Mutational analysis of an antibody Fv against a DUF4258 domain-containing protein

The target was a DUF4258 domain-containing protein from Candidatus Methanoperedens nitroreducens, possibly a single domain of the full protein. The site comprised several strands and their adjoining loops.

Target sequence: MDFDCSQHAEMKLKERKISKSEAEDIIKNPESVFLDIETGNLVAVGERKSRPGHRLIIVYSSGERIKLITVIDTSRMEIIKMREKRGRWVRIK

Starting Fv: VH: EVQLQESGPSLVKPSQTLSLTCSVTGDSSTVVFVNWIRKFPGNKLEYMGYIFLDIPPIYNPSLESRISITRDTSKNQYYLQLNSVTTEDTATYFCARRDVLTLEVYWGQGTTLTVSS VL: QAVVTQESALTTSPGETVTLTCRSSTGAITDGSNVNWVQEKPDHLFTGLIGGTSNRIPGVPARFSGSLIGDKAALTITGAQTEDEAIYFCALFYSGTWVFGGGTKLTVL

Residues were numbered sequentially along each chain, not by an antibody convention. Nothing was measured in the laboratory: every structure was computed, and every effect was judged from the modelled interface.

In the starting design, heavy-chain F33, F52, I55 and V100 covered target strand residues L35 and V90, while heavy-chain V31 and L101 met target I92. The light chain lay against target loop residues I37 to T39 and reached target S61 and E64. Each variant was compared with the baseline, the best design up to that point.

1. Light-chain S95R replaced a CDR-L3 serine that had no consistent contact with the target. The result was a predicted gain, and the variant became the baseline. The arginine only grazed target E38. Elsewhere, heavy-chain F52 reached target I92, the heavy-chain V100 backbone hydrogen-bonded to target S62, and light-chain D31 met target S6, while V100 left target L35 and light-chain N34 left target T39. The benefit may have come from this resettling, since no salt bridge to E38 appeared.

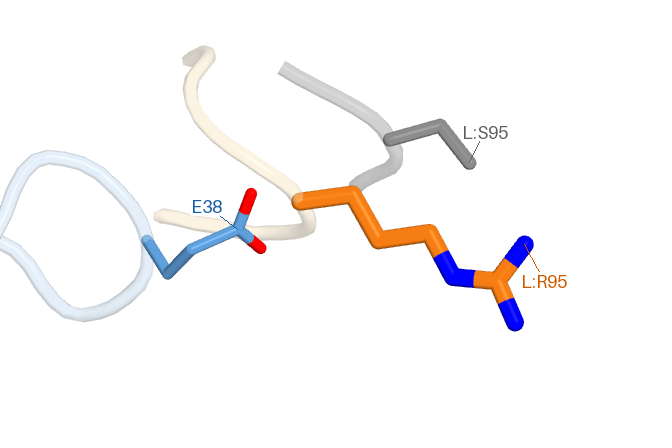
Light-chain S95R beside target E38, with the old side chain in gray, the new one in orange and target residues in blue. Throughout, dashed lines are the polar contacts of just the one model drawn; the text counts only contacts that most of the models share.

2. In CDR-H3, heavy-chain R98Y changed an arginine that did not engage the target. This brought a predicted gain and was carried forward. The tyrosine made no contact either, but heavy-chain F33, V100 and L101 now rested against target I37, L35 and L42, respectively. Hydrogen bonds to target S62 from heavy-chain V100 and light-chain N55 disappeared. An uncharged ring at the base of the loop may have positioned its neighbours better for hydrophobic packing.

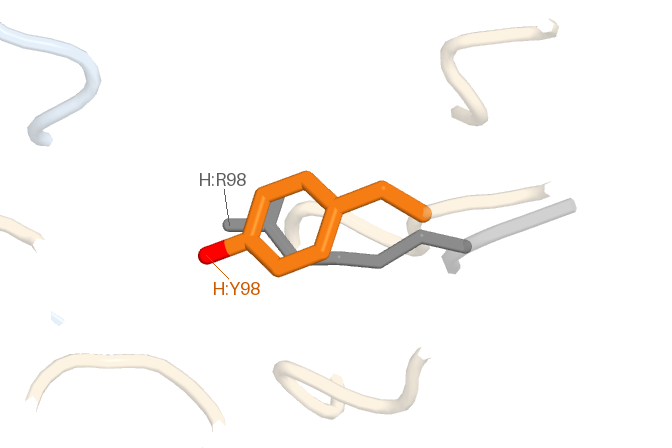
Heavy-chain R98Y, with no target residue near enough to be drawn.

3. Heavy-chain L101W enlarged a CDR-H3 leucine that touched target L42 and hydrogen-bonded through its backbone to target S62 and G63. A predicted loss followed, and leucine was retained. Tryptophan reached target V33, L42 and I92, but both backbone bonds went, as did the contacts of heavy-chain F33 with target I37 and heavy-chain V100 with target L35. The bulky ring probably displaced the loop, and new bonds to S62 from other residues did not compensate.

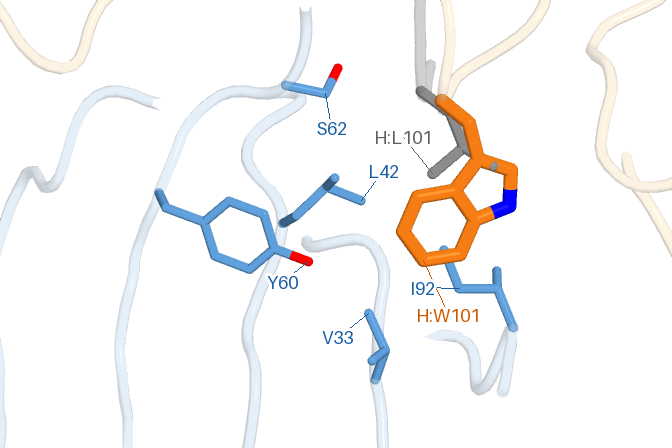
Heavy-chain L101W with target V33, L42, Y60, S62 and I92.

4. Light-chain D31G removed a CDR-L1 side chain at a position that contacted target S6 and formed a backbone hydrogen bond to target K67. The variant was set aside as a predicted loss. Glycine kept neither interaction and only brushed target I69, while heavy-chain F33 parted from target I37. Its flexibility may have loosened a loop that aspartate had helped to anchor.

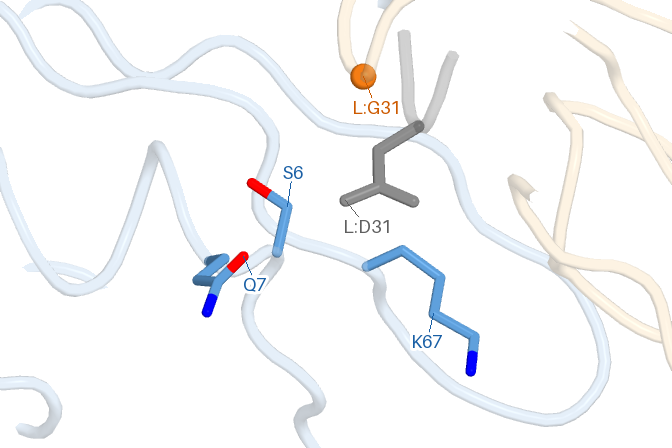
Light-chain D31G with target S6, Q7 and K67.

5. The CDR-H1 phenylalanine altered by heavy-chain F33N lay across target L35 and I37. The mutation gave a predicted loss and was not kept. Asparagine reached neither residue, and heavy-chain V100 also left L35. A short polar side chain was presumably a poor cover for these aliphatic residues, despite added hydrogen bonds to target S62.

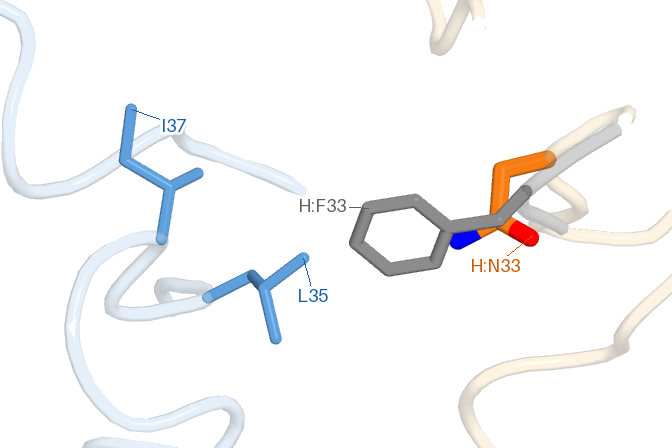
Heavy-chain F33N with target L35 and I37.

6. Light-chain G96S added a side chain to a CDR-L3 glycine in marginal contact with target I37 and E38. The baseline stood, as the outcome was a predicted loss. Serine hydrogen-bonded to the I37 backbone, and CDR-L2 gained bonds to target E64, R65 and K67. However, heavy-chain F33 lost I37, and heavy-chain L101 lost its bond to target G63. Even a small side chain here appeared to shift the Fv away from its hydrophobic contacts.

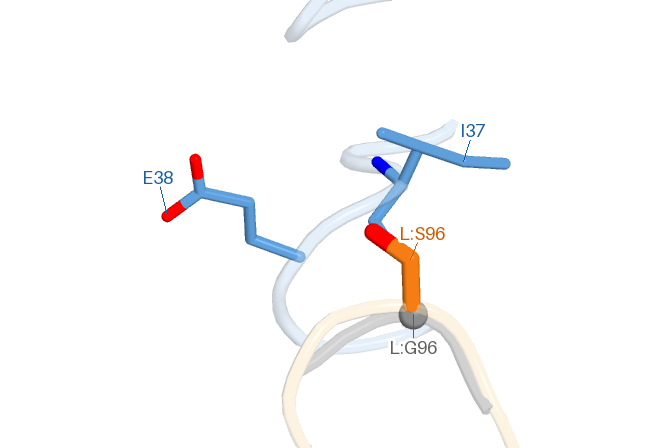
Light-chain G96S with target I37 and E38.

7. Heavy-chain Y50S shortened a CDR-H2 tyrosine that just reached target I37. The predicted gain was large, and this variant became the baseline. Serine itself did not engage the target, but heavy-chain I58 now lay against I37. The tyrosine had probably been an obstacle, and its removal let the two isoleucines meet.

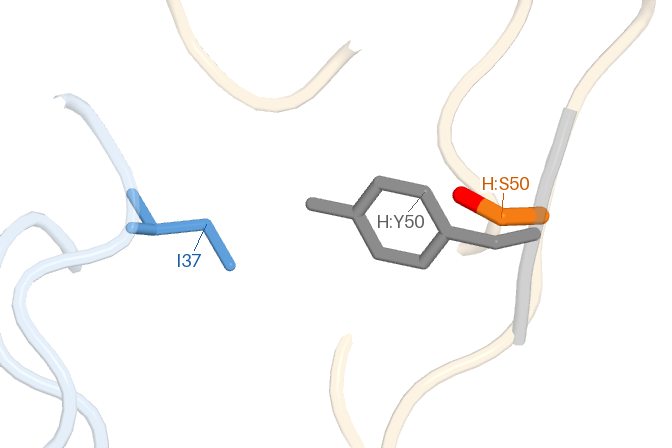
Heavy-chain Y50S with target I37.

8. Light-chain R95S restored the original serine where arginine now shared a backbone-to-backbone hydrogen bond with target E38. The prediction was essentially unchanged, and arginine stayed. Serine made the same bond, although light-chain F93 lost contact with target I37. Whatever arginine had contributed earlier, it seemed dispensable in this background.

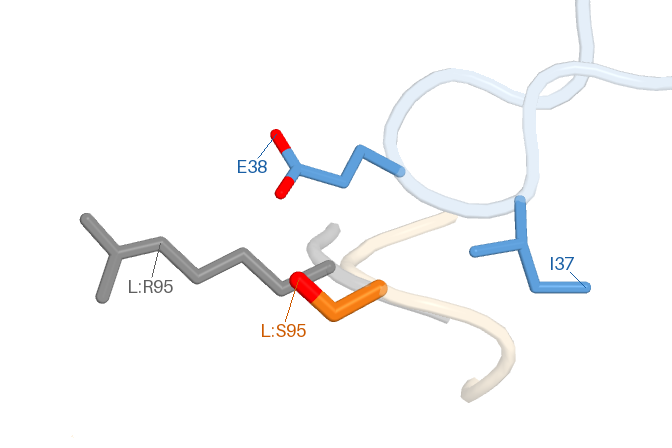
Light-chain R95S with target I37 and E38.

9. In CDR-L1, light-chain G32A added a methyl group to a glycine whose backbone hydrogen-bonded to target N41. The effect was neutral in the model, so the baseline was kept. The bond persisted and no other contact changed, suggesting that there was room for a methyl group but little for it to do.

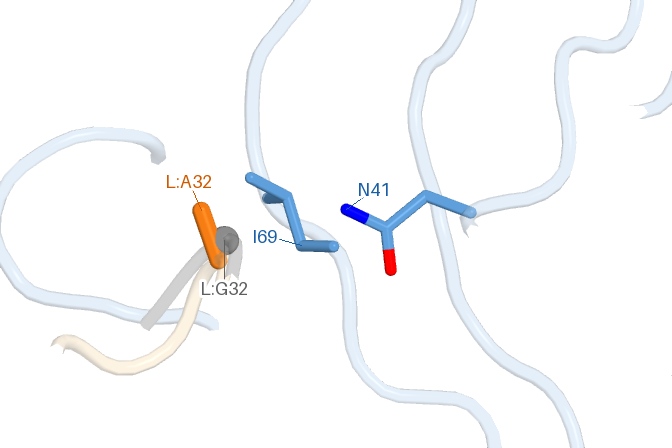
Light-chain G32A with target N41 and I69.

10. Light-chain G96N returned to the CDR-L3 glycine, by now joined to target I37 by a hydrogen bond between backbones. It produced a predicted loss and was discarded. Asparagine kept the bond and leaned against I37, but heavy-chain F33 and I58 both lost that residue. As with serine, a side chain here apparently interfered with better hydrophobic partners for I37.

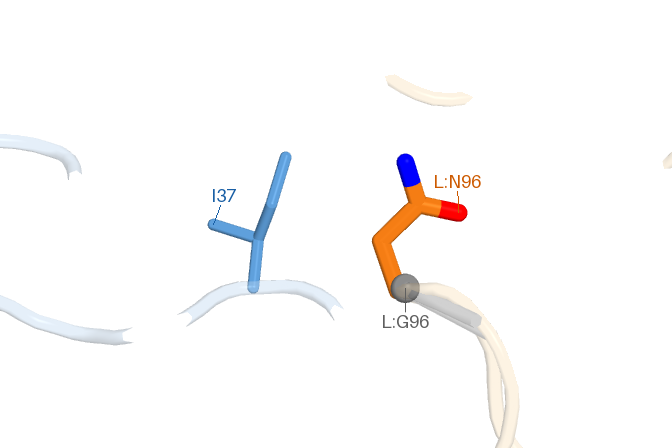
Light-chain G96N with target I37.

11. Light-chain G52Q placed a long polar side chain on a CDR-L2 glycine that skimmed target K67. With a predicted loss, the variant was dropped. Glutamine bonded to the target G40 backbone and touched target S61, but light-chain N34 lost its hydrogen bonds to target T39 and N41, and heavy-chain V100 left target L35. The new side chain may have crowded an established polar network.

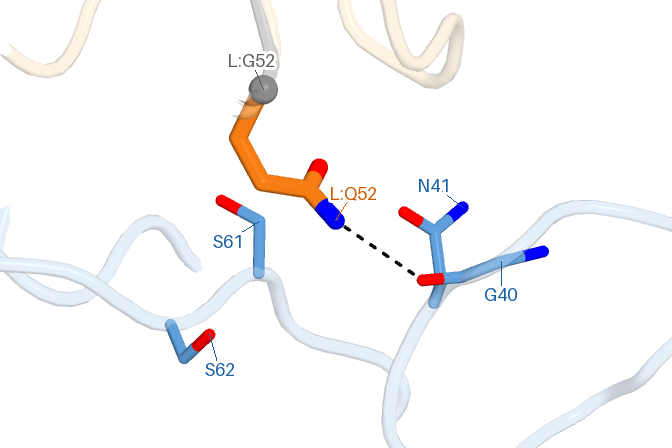
Light-chain G52Q with target G40, N41, S61 and S62.

12. Heavy-chain V31Y exchanged a CDR-H1 valine resting against target I92 for an aromatic residue. No appreciable change was predicted, and valine remained. Tyrosine preserved the contact and added a hydrogen bond to the I92 backbone. Near the exposed end of the target chain, that bond may have offered little advantage over one to water.

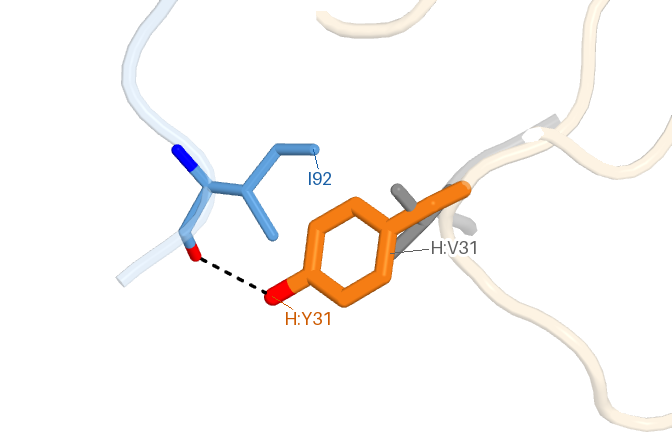
Heavy-chain V31Y with target I92.

13. Heavy-chain I55V trimmed a CDR-H2 isoleucine in contact with target V90. The variant was predicted to be on a par with the baseline and was not adopted. Valine still reached V90, so the extra carbon was apparently unnecessary.

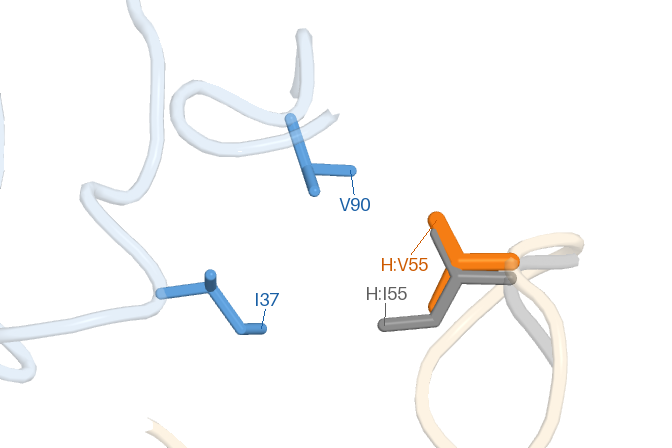
Heavy-chain I55V with target I37 and V90.

14. Heavy-chain V34W introduced a large ring at a CDR-H1 position that did not touch the target. This yielded neither a predicted gain nor a loss, and the baseline held. Tryptophan also stayed clear of the target, which probably explained the tolerance, although light-chain F93 lost target I37.

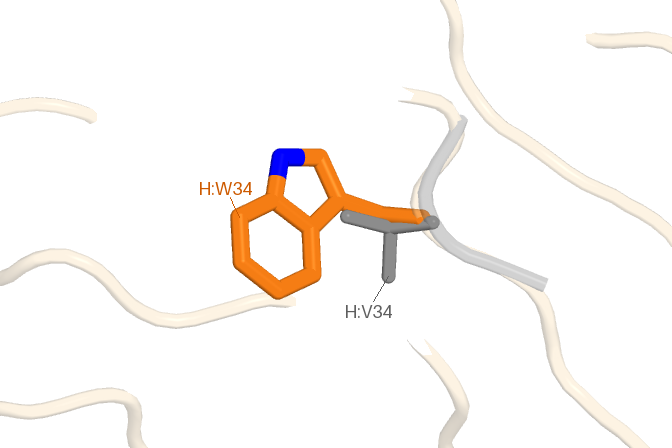
Heavy-chain V34W, with no target residue within drawing range.

15. Light-chain R95Q removed the charge from the CDR-L3 residue whose backbone bonded to that of target E38. The predicted effect was negligible, and arginine was retained. Glutamine preserved the bond, as serine had, supporting the view that the main chain mattered most here.

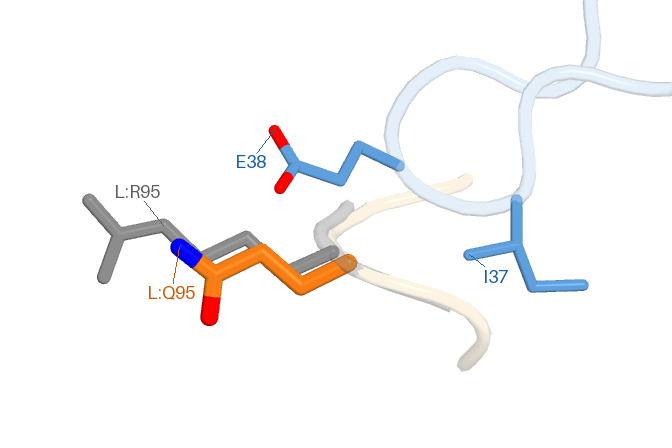
Light-chain R95Q with target I37 and E38.

The best design was that of variant 7, combining light-chain S95R with heavy-chain R98Y and Y50S. It showed a large predicted gain over the start, and its interface was modelled with confidence.

Final Fv: VH: EVQLQESGPSLVKPSQTLSLTCSVTGDSSTVVFVNWIRKFPGNKLEYMGSIFLDIPPIYNPSLESRISITRDTSKNQYYLQLNSVTTEDTATYFCARYDVLTLEVYWGQGTTLTVSS VL: QAVVTQESALTTSPGETVTLTCRSSTGAITDGSNVNWVQEKPDHLFTGLIGGTSNRIPGVPARFSGSLIGDKAALTITGAQTEDEAIYFCALFYRGTWVFGGGTKLTVL

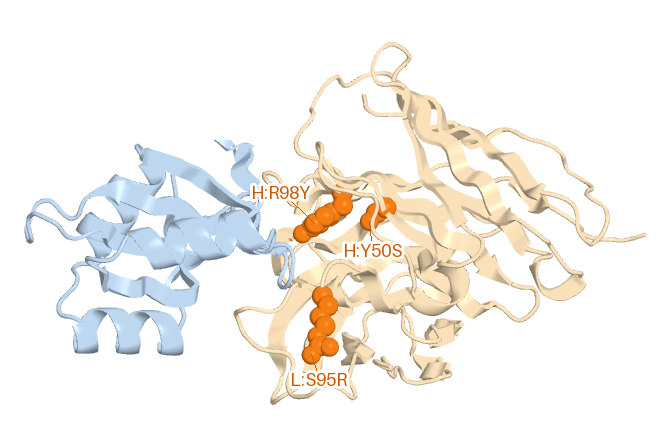
The final complex, with the target in pale blue, the Fv in pale orange and side chains differing from the start as orange spheres.

Overall, the predictions favored hydrophobic cover for target L35, I37, L42, V90 and I92. In the heavy chain, this meant aromatic F33 and F52, aliphatic I58 and V100, leucine rather than tryptophan at 101, isoleucine or valine at 55, and valine or tyrosine at 31. Serine at heavy-chain 50 appeared to clear access to target I37, and tyrosine was preferred to arginine at heavy-chain 98. In the light chain, F93 covered target I37 to G40, while D31, N34 and the backbones at 32, 95 and 96 supplied hydrogen bonds, with arginine, serine or glutamine serving comparably at 95. The changes to avoid were a small polar residue at heavy-chain 33, glycine at light-chain 31, and added side chains at light-chain G52 and G96. New hydrogen bonds did not make up for disturbed packing, and every predicted loss involved a heavy-chain residue parting from target L35 or I37.